# Side-chain changes in a minibinder against a DUF4326 protein

The target was a DUF4326 domain-containing protein from Actinomycetes.

Target sequence: MRTTVIDLHGRRDHPAYDPALNPNVIYIGRYQGWGAGRILLGHPLGNPFSVKRFGLYESLVKYADWLFSDAERVVLARSLRGKTLGCWCLDTRPACHGLIVAAVADDDLGRIAAVLELALEARP

Starting binder sequence: QEEEEEEEELLRRLARAQFESYKKAGFDPDFLRRMAEAYRRIAEEYAENGVPPPDDDDEDDEENAELQRLAARFQSEQFAALLAQ

In silico complex, binder last:
Amino acid sequence: MRTTVIDLHGRRDHPAYDPALNPNVIYIGRYQGWGAGRILLGHPLGNPFSVKRFGLYESLVKYADWLFSDAERVVLARSLRGKTLGCWCLDTRPACHGLIVAAVADDDLGRIAAVLELALEARP
Amino acid sequence: QEEEEEEEELLRRLARAQFESYKKAGFDPDFLRRMAEAYRRIAEEYAENGVPPPDDDDEDDEENAELQRLAARFQSEQFAALLAQ
């Protein structure tokens, strides 16, 4: 079963993306808080390397290194095989950390290089 | 005081719901235990080195950092507590 990544854009202010309400989509990002008590809890594999601060390519290079620097993170990524992963980034970006997680989950490490190439080609 | 207690209760409820959602998604107890440990390590990292900057522009970044730190702790604690049942 292939691991997929979807964009959650358009619903981020709606509780439909609450894990309790949508168990078949695994949010793969960091904690998100909006006013009025709207909270989406983060995943341990959320990207700690801000795209805004590092740029997409450098963020994803740092993310891949961070992911593989800890065997437990790789185990977590592999356990996501066949799930649908949700994030906020693919609406406006050609790549995100979720695609790296999906590549690890599917044991397709060559796909990581392809993801990084997409990010590199998108550099201004 | 009352507002802080309400926020903590909300985070605990959300962490419990997340745990149950992962069970419904087919994740076994060994995976859930690994998640609890991962959240614990994240909470320790945040306590020692601070919460990494977010990707989005949010006026309340400092408040969100405090909630992120607290959420990681509660996610770790709730997962561990539920696994002990």

All structures and binding effects described here were computed rather than measured, and may be mistaken.

## L11Y/M35I/D55W

In the starting binder, Leu11 of helix 1 lay against the target's Ile39, and Met35 of helix 2 against its Pro44 and Leu76. The binder's loop residue Asp55 hydrogen-bonded to the target's Ser50 and Val51 backbone and formed a salt bridge with its Arg93.

The variant ranked far lower, and the starting design remained the reference. Tyr11 gained a hydrogen bond to the target's Tyr31, but Ile35 lost Leu76 and Trp55 only grazed the target. Removing a carboxylate with such well-matched polar partners was probably costly, although the changes were not separated.

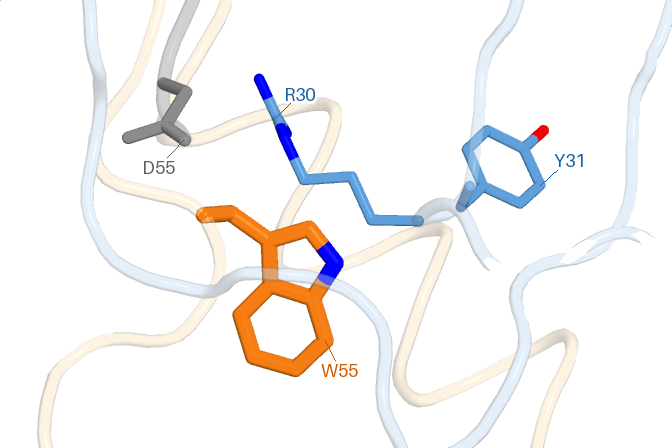
D55W near the target's Arg30 and Tyr31, with the old binder laid onto the new pose, the old side chain gray, the new one orange and target residues blue. These views use one predicted model apiece and draw its polar contacts as dashes; the discussion ignores those that don't recur across predictions.

## P53E/N64H/Q68E

The binder's Pro53 touched the target's Arg53 and bonded through its backbone to Arg30. In helix 3, Asn64 skimmed the target's Tyr31 and Gly33, while Gln68 lay against Tyr31 and hydrogen-bonded to Arg30.

Together the changes were predicted to be helpful, and the variant became the reference. Glu53 kept the proline's contacts, and His64 settled against Tyr31 and bonded to the Gly33 backbone. Glu68 turned a neutral hydrogen bond with Arg30 into a salt bridge, a plausible source of the gain.

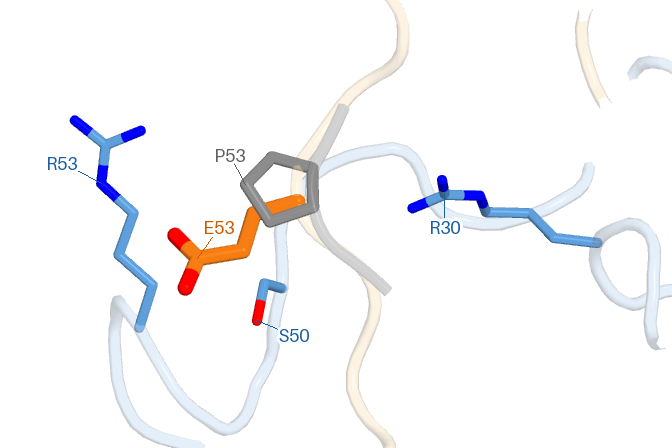
P53E with the target's Arg30, Ser50 and Arg53.

## L11I/R34K/E59M/L67V

The binder's Leu11 touched the target's Ile39, and Arg34 paired with the target's Glu72 beside Val75. Glu59 and Leu67 of the binder met the target's Gln32 and Tyr31, the former through a hydrogen bond.

This combination ranked lower and was dropped. Lys34 preserved the salt bridge and Val67 still reached Tyr31, but Ile11 made only glancing contact and Met59 could not keep the hydrogen bond. Either loss may have mattered.

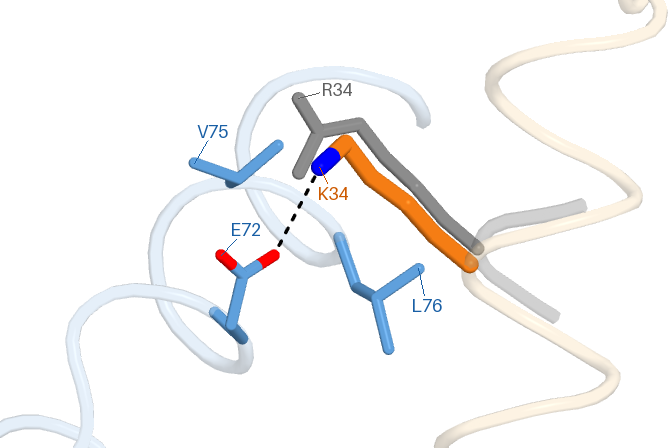
R34K with the target's Glu72, Val75 and Leu76.

## A38L/Y39F

These neighbors in the binder's helix 2 both rested on the target's Pro44. Tyr39 also touched the target's His43 and hydrogen-bonded to the backbone of Gly42.

The pair ranked higher, giving a new reference. Leu38 extended beyond Pro44 to the target's Glu72, Arg73 and Leu76, while Phe39 stayed on Pro44 without the hydrogen bond. The leucine probably filled space that alanine had left empty, burying more nonpolar surface.

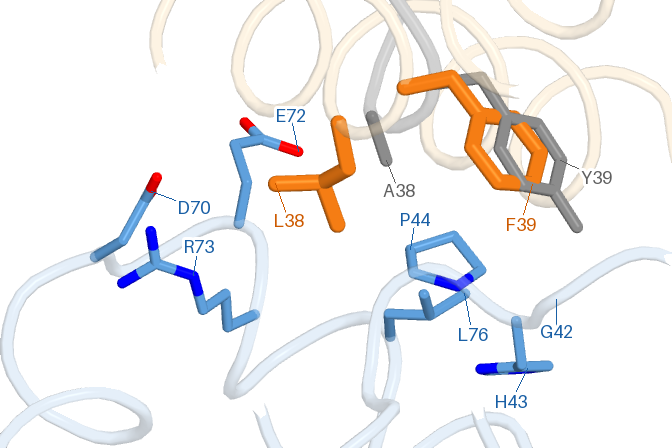
A38L/Y39F with the target's Gly42, Pro44, Glu72, Arg73 and Leu76 among the residues drawn.

## L38V/F39Y/L67R/E68R

The binder's Leu38 and Phe39 covered the patch around the target's Pro44. Its Leu67 and Glu68 flanked the target's Tyr31, with Glu68 paired to Arg30.

These changes were predicted to be very harmful, so the reference stood. Val38 reached the same residues as leucine, Tyr39 regained its bond to Gly42, and both arginines touched Tyr31. Arg68, however, put a positive charge close to Arg30, and the binder's Pro52 lost its backbone bond to that residue. Repulsion in place of attraction was a likely contributor.

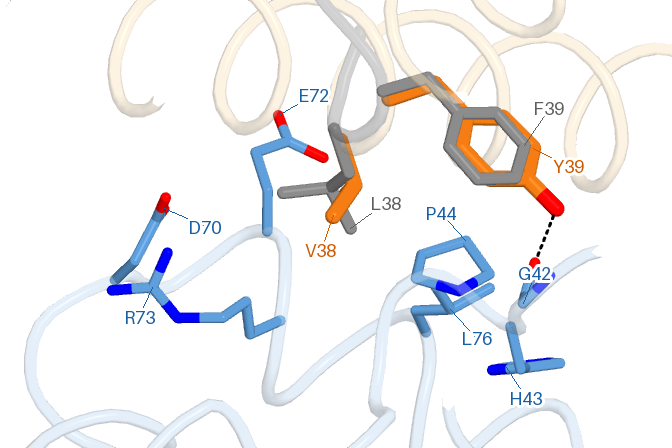
L38V/F39Y at the target site that includes Gly42, Pro44, Glu72, Arg73 and Leu76.

## P29A/F31E/E63R/A80L

Of these binder residues, only Phe31 in helix 2 had lasting contact with the target, at Leu76 and Ser79. Pro29 lay in the same helix, and Glu63 and Ala80 in helix 3.

The variant ranked higher and was carried forward as the reference. Glu31 touched only Ser79, and the other new residues stayed clear of the target. Elsewhere, the binder's Gln18 and Ala25 gained hydrogen bonds to the target's Gly42 and Lys83, while its Ser21 lost hydrogen bonds. The contacts offered no clear explanation for the gain.

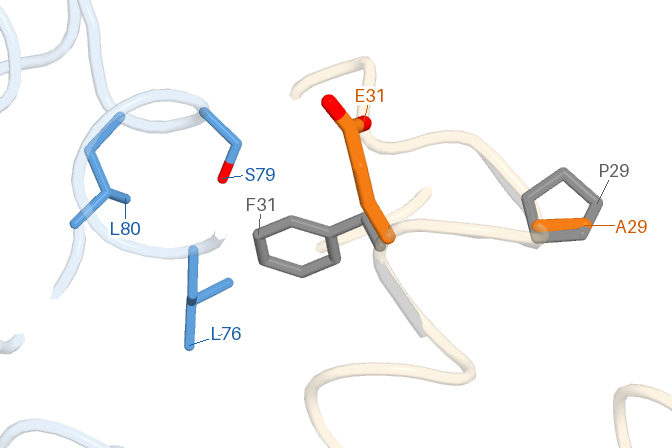
F31E and P29A, shown with the target's Leu76, Ser79 and Leu80.

## A25S/D58P/R73Q

Ala25, in the binder's helix 1, touched the target's Pro23 and bonded through its backbone to Lys83. The binder's Asp58 and Arg73 had no regular partners on the target.

The changes were predicted to be harmless but brought no gain, and were not kept. Ser25 added a hydrogen bond to the Pro23 backbone and retained the one to Lys83, while Pro58 and Gln73 remained outside the interface. The new bond may merely have replaced one to water.

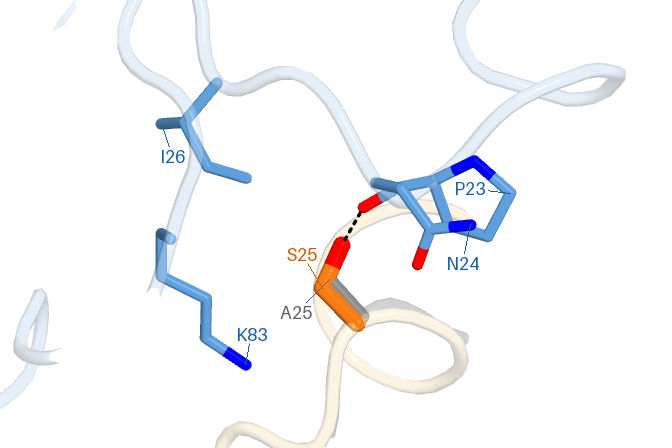
A25S with the target's Pro23, Asn24, Ile26 and Lys83.

## D58V/L67Q

The binder's Asp58 sat in the loop without a target partner, whereas Leu67 leaned on the target's Tyr31.

The variant ranked about level with the reference, which was retained. Val58 brushed the target's Gln32, and Gln67 maintained the contact with Tyr31. This edge of the ring apparently accepted a polar side chain as readily as leucine.

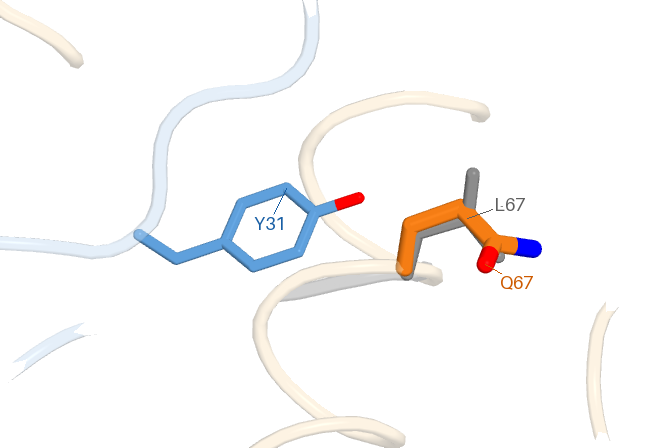
L67Q beside the target's Tyr31.

## L11M/L14V/Q75K

Leu11 and Leu14 of the binder both touched the target's Ile39, and Leu14 also met Leu41. In helix 3, the binder's Gln75 lay on that same Leu41 and hydrogen-bonded to the Gly42 backbone.

A lower ranking left the reference unchanged. All the new residues kept their partners, but the binder's Gln18 lost its bond to Gly42 and its Met35 lost touch with Pro44. A poorer fit around this stretch of the target was possible, though the contacts singled out no change.

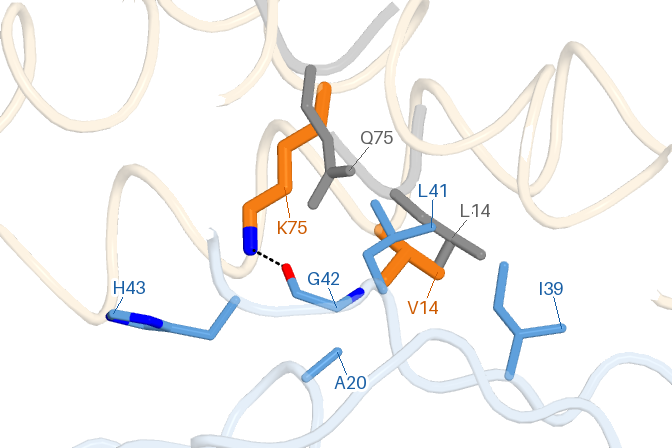
Q75K and L14V with the target's Ala20, Ile39, Leu41, Gly42 and His43.

## R41M/E68L

Both original binder residues formed salt bridges: Arg41 of helix 2 with the target's Asp70, and Glu68 with its Arg30. Glu68 also touched the target's Tyr31.

The pair was predicted to be harmful and was discarded. Met41 hardly reached Asp70, and Leu68 kept only Tyr31. Although the binder's Asp55 picked up a salt bridge to Arg30, its Pro52 lost the backbone bond there. Nonpolar side chains apparently could not stand in for the charge pairs.

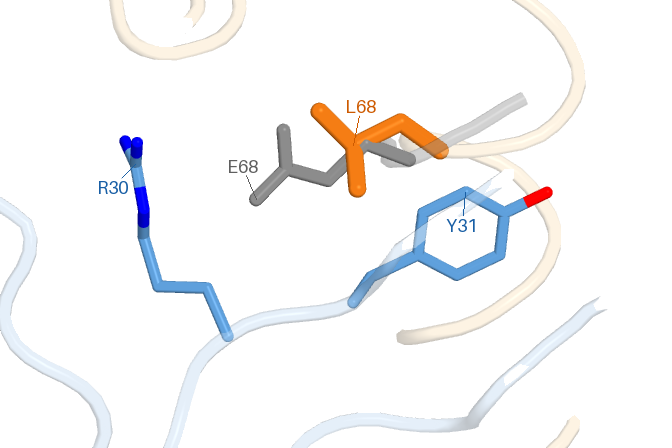
E68L with the target's Arg30 and Tyr31.

## Q18E/K24W/E68R

In the binder's helix 1, Gln18 hydrogen-bonded to the target's Gly42 backbone and Lys24 touched its Pro23. Glu68 was again paired with the target's Arg30.

This variant ranked far below the reference and was set aside. Trp24 stayed on Pro23, while Glu18, lacking an amide donor, lost the bond and lay against the target's Leu41. Arg68 kept Tyr31 but not the salt bridge. Each variant that had removed Glu68 had ranked lower, suggesting that its charge mattered, although other changes always accompanied the loss.

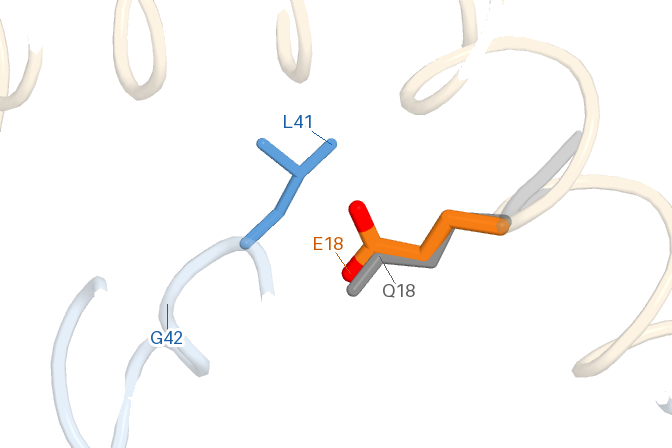
Q18E with the target's Leu41 and Gly42.

## F27L/E31D/H64N

Phe27, in the loop after the binder's helix 1, nestled among the target's Ile26, Ser79, Leu80 and Lys83. The binder's Glu31 touched the target's Ser79, and His64 its Tyr31.

The ranking hardly moved, and the reference stayed. Leu27 and Asp31 made only light contact, while Asn64 traded Tyr31 for a hydrogen bond to the target's Gly33 backbone. The contacts did not explain why shrinking the well-surrounded Phe27 carried so little predicted cost.

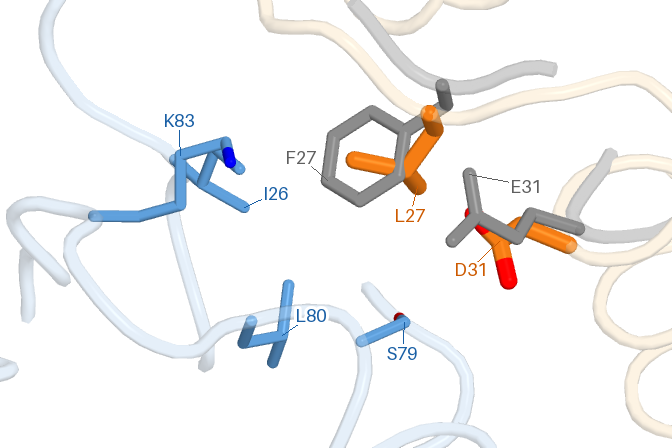
F27L/E31D with the target's Ile26, Ser79, Leu80 and Lys83.

## K24V/R34K

The binder's Lys24 rested against the target's Pro23. Its Arg34 formed a salt bridge with the target's Glu72 and lay along Val75 and Leu76.

These changes were predicted to be harmless, without displacing the reference. Val24 still touched Pro23, and Lys34 kept Glu72 and Val75. Either cation seemed to serve, which made R34K an unlikely cause of the earlier decline with L11I/R34K/E59M/L67V.

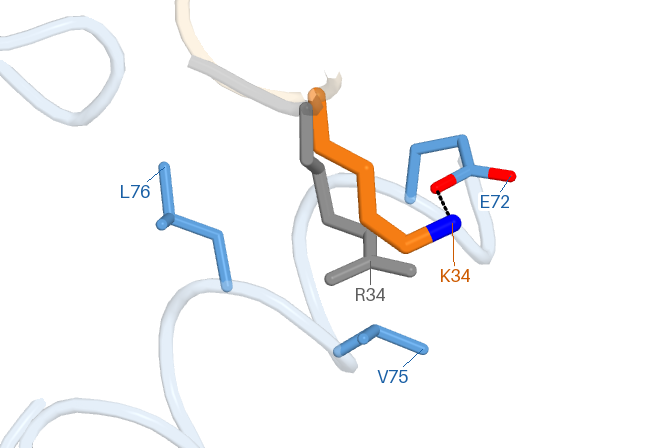
R34K beside the target's Glu72, Val75 and Leu76.

## K24A/D56S/D58P

Lys24 of the binder met the target's Pro23. In the binder's loop, Asp56 only grazed the target's Lys52, and Asp58 had no partner.

The variant ranked much like the reference and was not adopted. Ala24 still reached Pro23, Ser56 remained marginal and Pro58 made no lasting contact. These loop aspartates appeared dispensable, probably because neither had formed a salt bridge with the target.

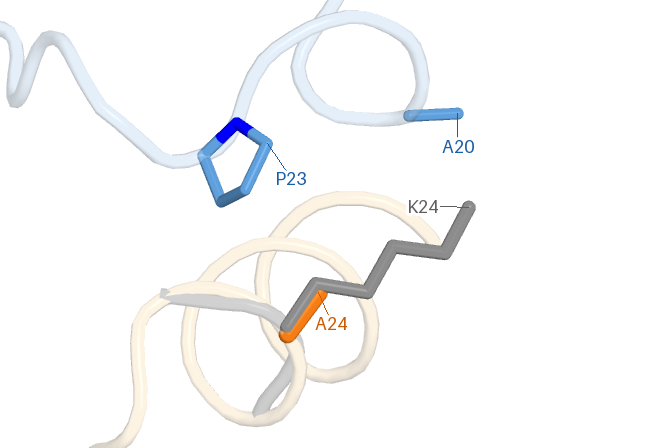
K24A with the target's Ala20 and Pro23.

## A25L/E31Y/L38D/D56H

The binder's Ala25 met the target's Pro23 and Lys83, its Glu31 touched Ser79, and its Asp56 lay near Lys52. Leu38 of the binder spanned the target's Pro44, Glu72, Arg73 and Leu76.

The set was predicted to be strongly harmful and was not kept. Leu25, Tyr31 and His56 of the binder all gained contacts, but Asp38 retained only Pro44, and its neighbors Arg34 and Met35 lost Leu76. A short, charged side chain on this largely nonpolar patch probably outweighed the additions, though crowding by the larger residues could not be excluded.

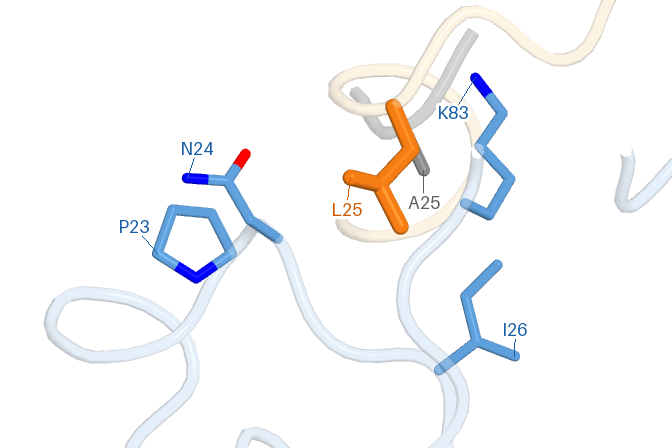
A25L with the target's Pro23, Asn24, Ile26 and Lys83.

## M35I/D58Y

The binder's Met35 lay between the target's Pro44 and Leu76, while Asp58 made no consistent contact.

The predicted effect was neutral, and the reference held. Ile35 kept both partners, and Tyr58 added a hydrogen bond to the target's Gln32 to no evident benefit. The tolerance of isoleucine shifted suspicion for L11Y/M35I/D55W toward the other changes, although the surrounding sequence now differed.

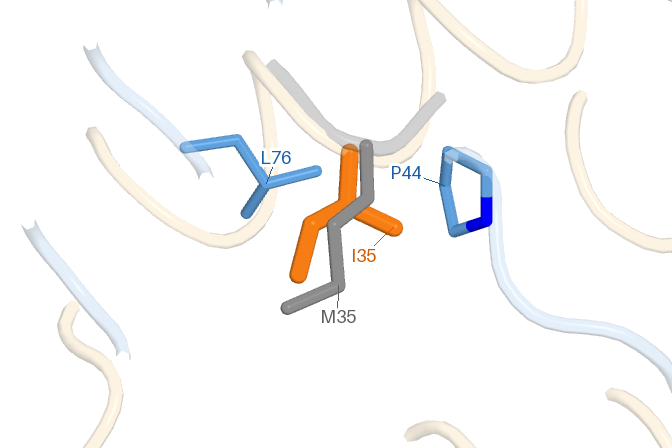
M35I with the target's Pro44 and Leu76.

## The final design and the target's preferences

The best design combined P53E/N64H/Q68E, A38L/Y39F and P29A/F31E/E63R/A80L. It ranked far higher than the start, and its interface was predicted with confidence.

Final binder sequence: QEEEEEEEELLRRLARAQFESYKKAGFDADELRRMAELFRRIAEEYAENGVPEPDDDDEDDERHAELERLAARFQSEQFLALLAQ

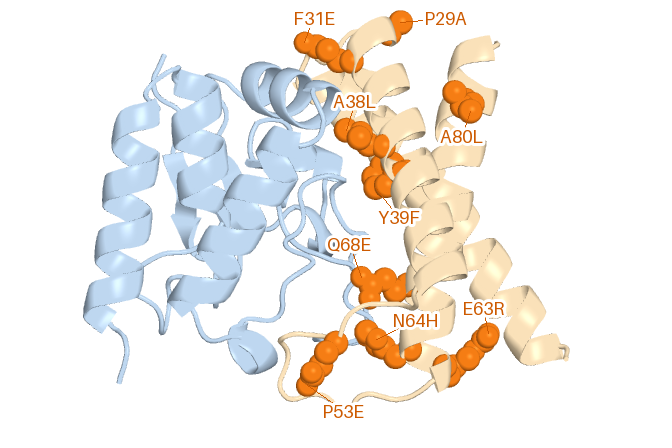
The final complex, with the target pale blue, the binder pale orange and side chains that differ from the start as orange spheres.

The predictions favored nonpolar cover for the target's Pro44 and Leu76, supplied by the binder's Leu38, Phe39 and Ile42, with methionine or isoleucine at 35. They also favored retaining leucines at binder positions 11 and 14 against the target's Ile39 and Leu41, and glutamines at 18 and 75 to bond with its Gly42 backbone.

Around this core, the preferred charges complemented the target's: binder Glu68 for Arg30, binder Asp55 for Arg93 and the Ser50 loop, binder Arg41 for Asp70, and arginine or lysine at binder position 34 for Glu72. Binder positions 24, 58 and 67 tolerated variety, and extra peripheral hydrogen bonds brought little.

Since changes always came in groups, each assignment remained an inference. With that reservation, the predictions argued against a positive or nonpolar residue at binder position 68, a bulky aromatic at 55, and a carboxylate at 38.